# An antibody Fv against a bacterial DUF4375 domain-containing protein

The starting design is an antibody Fv, with a heavy chain (HC) and a light chain (LC), set against a largely helical face of a bacterial DUF4375 domain-containing protein. Nothing here has been made or assayed; all structures and binding outcomes are computed.

Target: MTEIERNDYFYVCSLIEYIARETKNHRGYIVECIGQEGIENLLYDAEVNHCLSFEQVCDEVVEVYKIKEGKFDTISECQYDVPSFLDIGKLYSIMIEDCAKEGNEAEELIKIFTSFISDEISDFNTDLYYQNPDYIECSYKEGQLLA

Starting design: VH: QVQLPESGPRLVKPSETLSLTCSVSGELIEESFNLYTWIRQHPGKGLEWIGNISRKGRTTYSPSLKTRLTISIDTSKNQFYLRLNSATAADTAVYYCARLGFEIDEELGFVPFMDVWGQGTTVTVSS VL: DIVMTQSPLSLPVTPGEPASISCRSSQSLVVGDGLSYLDWYLQKPGQSPQLLIYLDSIRASGVPDRFSGSGSGTYFTLKISRVEAEDVGVYYCMQHLNLRLTFGQGTKVEIK

Numbering is sequential along each chain. HC F33, in CDR-H1, lies against target I4, N7, D8, A46, E47 and H50. CDR-H2 faces target Y44, D45, E47 and V48, while CDR-H3 covers target F10, Y11, H50 and C51. The LC meets target L52, S53 and Q56. Each trial is compared with the parent, the best design so far.

## CDR-H3, CDR-H2 and their neighbors

HC L35Y/D105E/F110L on the target: probable severe impairment. The variant has no reliable pose. In the parent, HC L35 rests on target C51, HC F110 lies against target F10, Y11 and H50, and HC D105 grazes target L86. Crowding by tyrosine or loss of the phenyl ring could be responsible, but the trial cannot separate them.

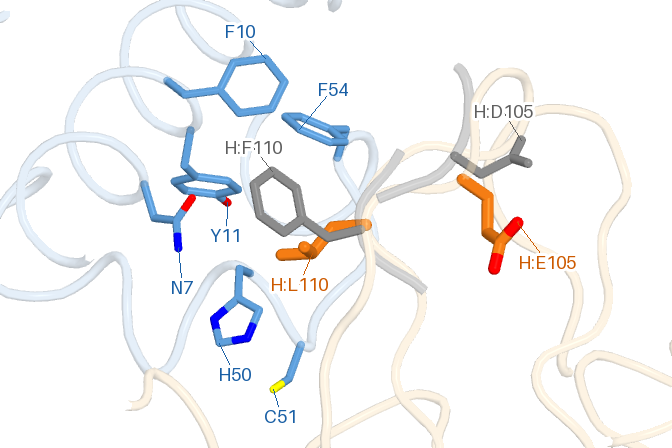
HC F110L/D105E laid onto the parent's pose near target F10, Y11 and H50, with old side chains gray, new ones orange and target residues blue. Only one of the repeated predictions is pictured each time, with dashes for its possible hydrogen bonds; the discussion ignores those that don't recur across predictions.

Variant HC K56R, scored against the target: a predicted gain in affinity. Like lysine, arginine packs against target Y44 and E47 and hydrogen-bonds to the Y44 backbone. It adds salt bridges to target D8 and E47, probably because its longer, broader cationic head reaches both acids. This becomes the parent.

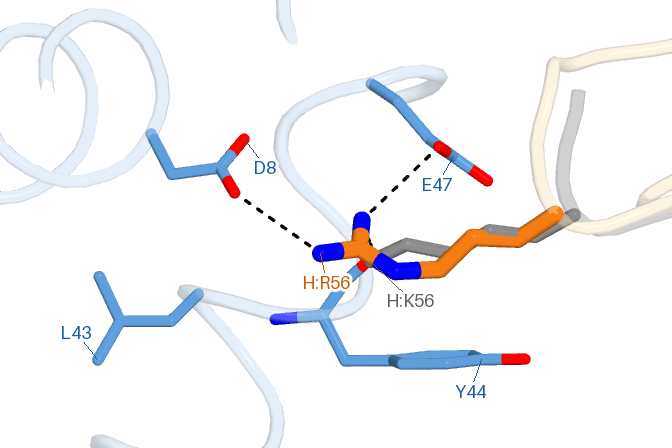
HC K56R with target D8, L43, Y44 and E47.

Predicted binding by the HC D105E/G109S plus LC L99I variant trails that of the parent. LC L99 packs against target V48 and C51, whereas isoleucine only brushes them, perhaps because it branches nearer the backbone. HC E105 has no lasting contact and HC S109 skims target L86. The variant falls behind despite new contacts from HC I104 and F110.

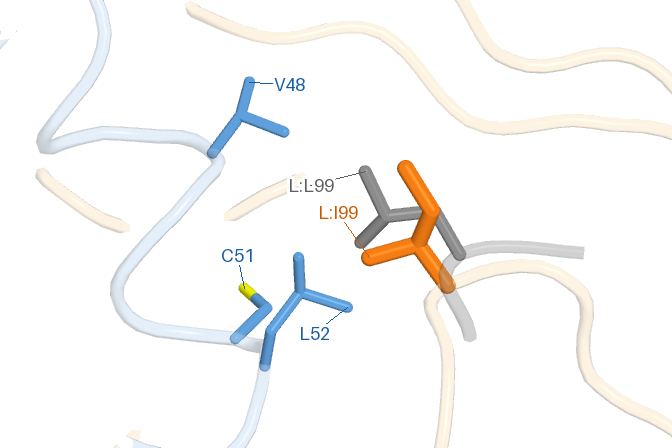
LC L99I with target V48, C51 and L52.

HC L108V plus LC G32S on the target: probable improvement. HC V108 grazes target F54, as leucine does, and now F85 too. LC position 32 has no steady contact before or after. These contacts do not explain the gain. Both changes carry forward.

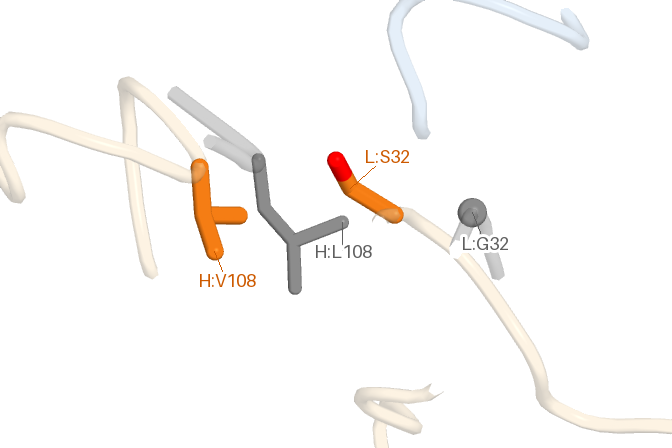
HC L108V and LC G32S, with no target residue near enough to draw.

Variant HC S54D/I104Y/G109R, scored against the target: a large predicted loss in affinity. No dependable pose emerges. The parent's HC S54 hydrogen-bonds to target E47, so aspartate may set acid against acid. The other changes add bulk where CDR-H3 only skims target F10, F54 and L86, and may also contribute.

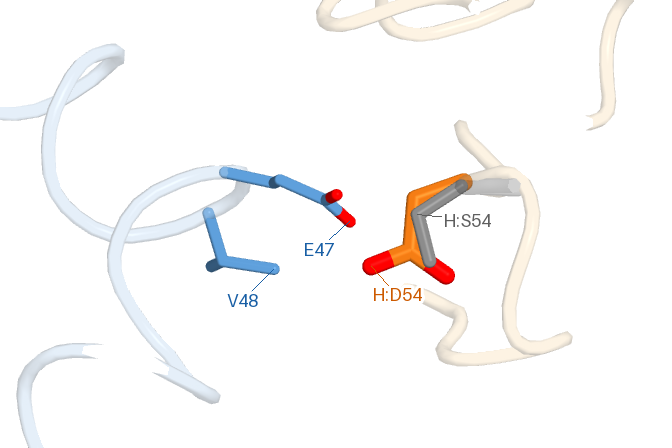
HC S54D with target E47 and V48.

## The edges of the site and the loops around target H50

Predicted binding by the HC E31D variant resembles that of the parent. Either acid just brushes target I4, so shortening it seems to matter little. The parent stays.

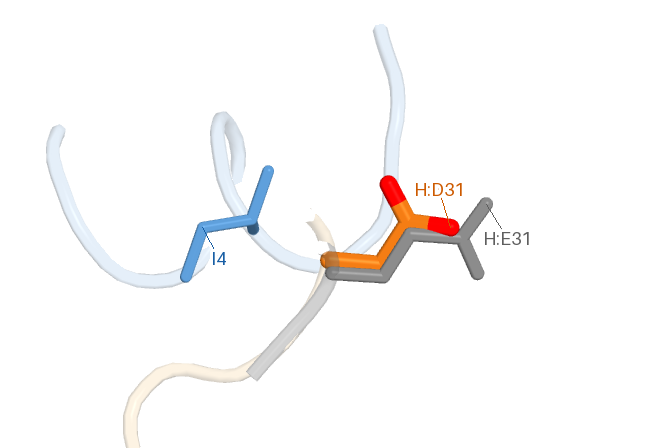
HC E31D beside target I4.

HC G109N/F110G on the target: probable severe impairment. The variant cannot be placed with confidence. Glycine removes the ring that covers target F10, Y11 and H50, a plausible cause, although asparagine also adds a side chain near target F54 and L86.

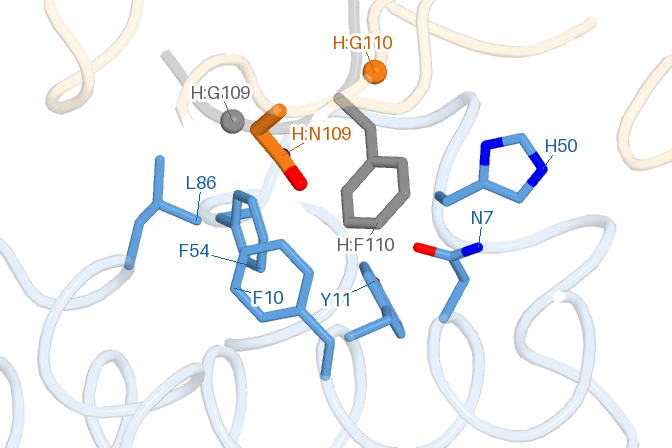
HC G109N/F110G with target F10, Y11, H50, F54 and L86.

Variant HC F102Q/E106R, scored against the target: a large predicted loss in affinity. Glutamine keeps phenylalanine's packing on target H50 and adds a hydrogen bond. HC position 106 goes from light contact with target S84 and L86 to a backbone hydrogen bond with S84 and a salt bridge with D87. HC F33 loses target I4, but the contacts offer little explanation for so steep a drop.

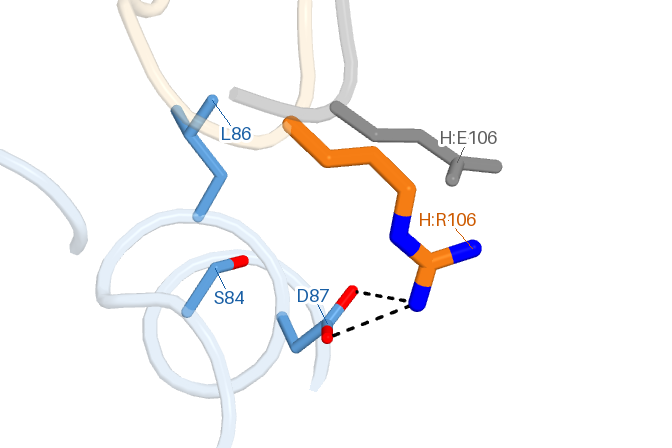
HC E106R with target S84, L86 and D87.

Predicted binding by the HC F33L variant falls far behind that of the parent. Leucine keeps target I4, N7 and H50 but loses D8, A46 and E47. HC R55 and R58 also slip from target I4 and Y44, respectively. This single change suggests that the site needs a broad ring, and hydrophobicity alone is insufficient.

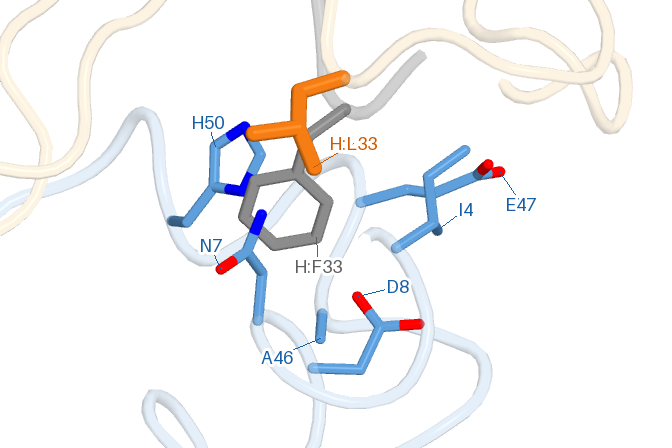
HC F33L with target I4, N7, D8, A46, E47 and H50.

HC R58K/F110T on the target: probable severe impairment. No trustworthy pose is found. The parent's HC R58 pairs with target D45 and lies along Y44 and V48. Lysine keeps the charge but lacks the flat head, while threonine removes the HC F110 ring. Either could matter.

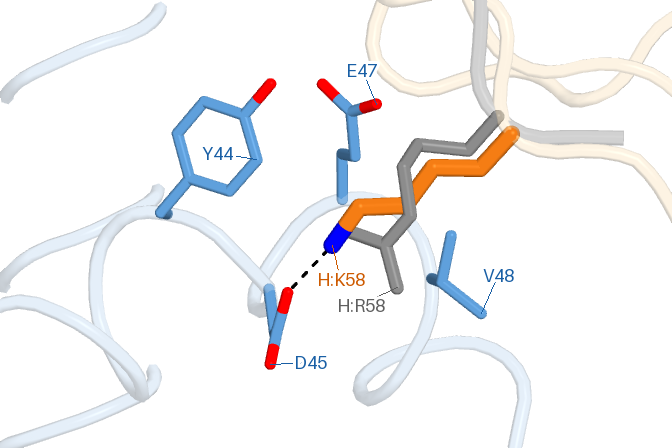
HC R58K with target Y44, D45, E47 and V48.

Variant HC P112Y, scored against the target: a large predicted loss in affinity. Tyrosine keeps proline's contact with target C51 and adds a hydrogen bond to its backbone. Elsewhere, LC S32 gains a bond to target Y18 and HC R58 leaves target Y44. The added bulk may shift the Fv, or CDR-H3 may need proline's rigidity.

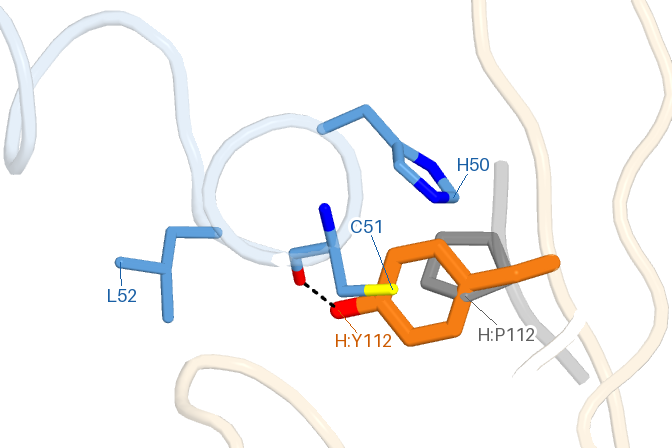
HC P112Y with target H50, C51 and L52.

## The surface around target D8, D45 and E47

Predicted binding by the HC R58W/G109D variant lags far behind that of the parent. Tryptophan keeps target V48 but gives up Y44 and the D45 salt bridge, and HC R55 loses its bridge to target D8. HC D109 now packs on target L86. Lost charge pairing is a likely cost, though adding an acid against this acidic target may also hurt.

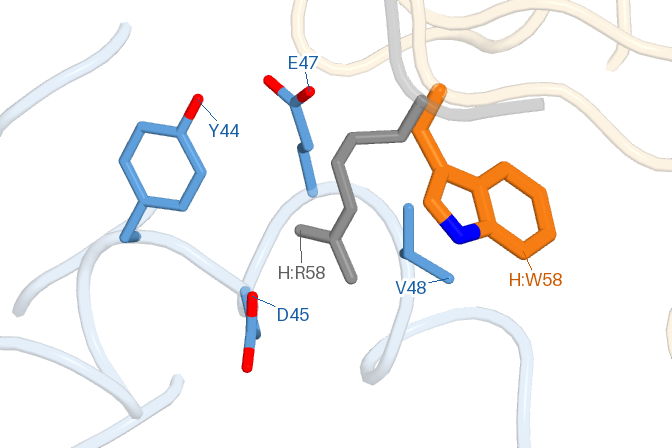
HC R58W with target Y44, D45, E47 and V48.

HC F33P/R55K on the target: probable impairment. Proline retains only target I4 from phenylalanine's broad footprint. Lysine keeps arginine's salt bridge to target E47, but loses the bridge to D8 and the packing on I4 and E47. Both changes thin the same patch, so neither can be singled out.

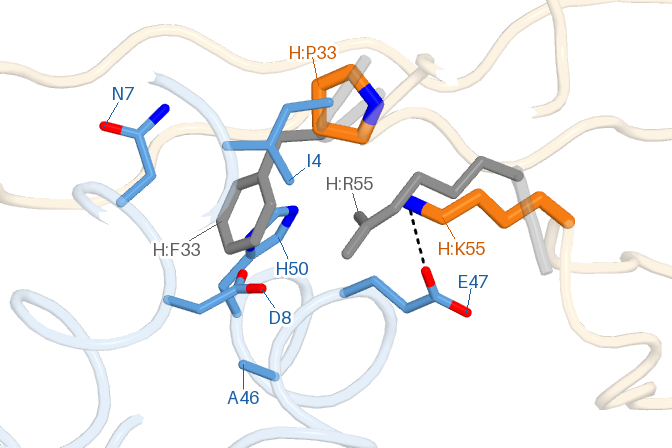
HC F33P/R55K with target I4, N7, D8, A46, E47 and H50.

Variant HC E31D/F33W/D105I, scored against the target: a predicted gain in affinity. Tryptophan keeps target N7, A46, E47 and H50, trades I4 for Y11, and hydrogen-bonds to D8, as its indole NH allows. HC D31 and I105 remain marginal, near target I4 and L86. HC E106 and E107 engage target S84, although E106 nears the like-charged target D87. HC S54 loses target E47, and HC R55 loses its bridge to target D8. The larger ring is an appealing explanation, but it is not tested alone. All three changes carry forward.

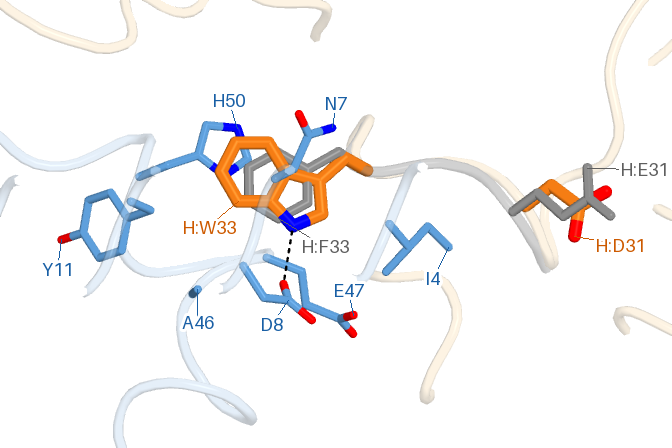
HC F33W/E31D with target N7, D8, Y11, E47 and H50.

Predicted binding by the HC W33G/G109L plus LC Y37H variant is far weaker than that of the parent. Glycine gives up the indole's contacts and merely grazes target I4. LC H37 loses tyrosine's hold on target S53, and HC R56 loses its bridge to target E47. HC L109 packs on target L86. The missing ring probably contributes, in keeping with HC F33L.

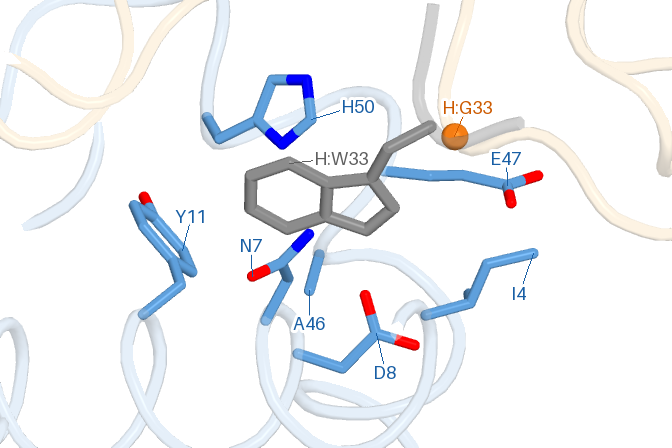
HC W33G with target N7, D8, Y11, E47 and H50.

## What this target wants

The best design carries HC E31D/F33W/K56R/D105I/L108V and LC G32S. It has a confidently modelled interface and is predicted to bind far better than the start.

Final design: VH: QVQLPESGPRLVKPSETLSLTCSVSGELIEDSWNLYTWIRQHPGKGLEWIGNISRRGRTTYSPSLKTRLTISIDTSKNQFYLRLNSATAADTAVYYCARLGFEIIEEVGFVPFMDVWGQGTTVTVSS VL: DIVMTQSPLSLPVTPGEPASISCRSSQSLVVSDGLSYLDWYLQKPGQSPQLLIYLDSIRASGVPDRFSGSGSGTYFTLKISRVEAEDVGVYYCMQHLNLRLTFGQGTKVEIK

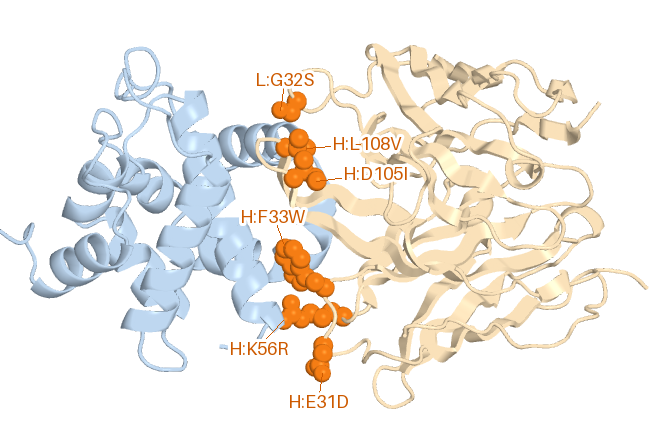
The final complex, target pale blue and binder pale orange, with side chains that differ from the start as orange spheres.

The predictions favor a large aromatic at HC 33, spanning target N7, A46, E47 and H50, with tryptophan also reaching Y11 and D8. They favor arginine over lysine at HC 56, and compact proline over tyrosine at HC 112 beside target C51.

With less certainty, because these positions change only alongside others, they favor arginines at HC 55 and 58 against target E47 and D45, phenylalanines at HC 102 and 110 around target H50, and glycine at HC 109. The same caution applies to LC Y37 against target S53 and LC L99 against target C51 and L52.

The changes to avoid, on these predictions, are shrinking the aromatic contacts, adding bulk beside target C51, and removing positive charge from the acidic patch. An extra hydrogen bond or salt bridge does not by itself ensure better predicted binding.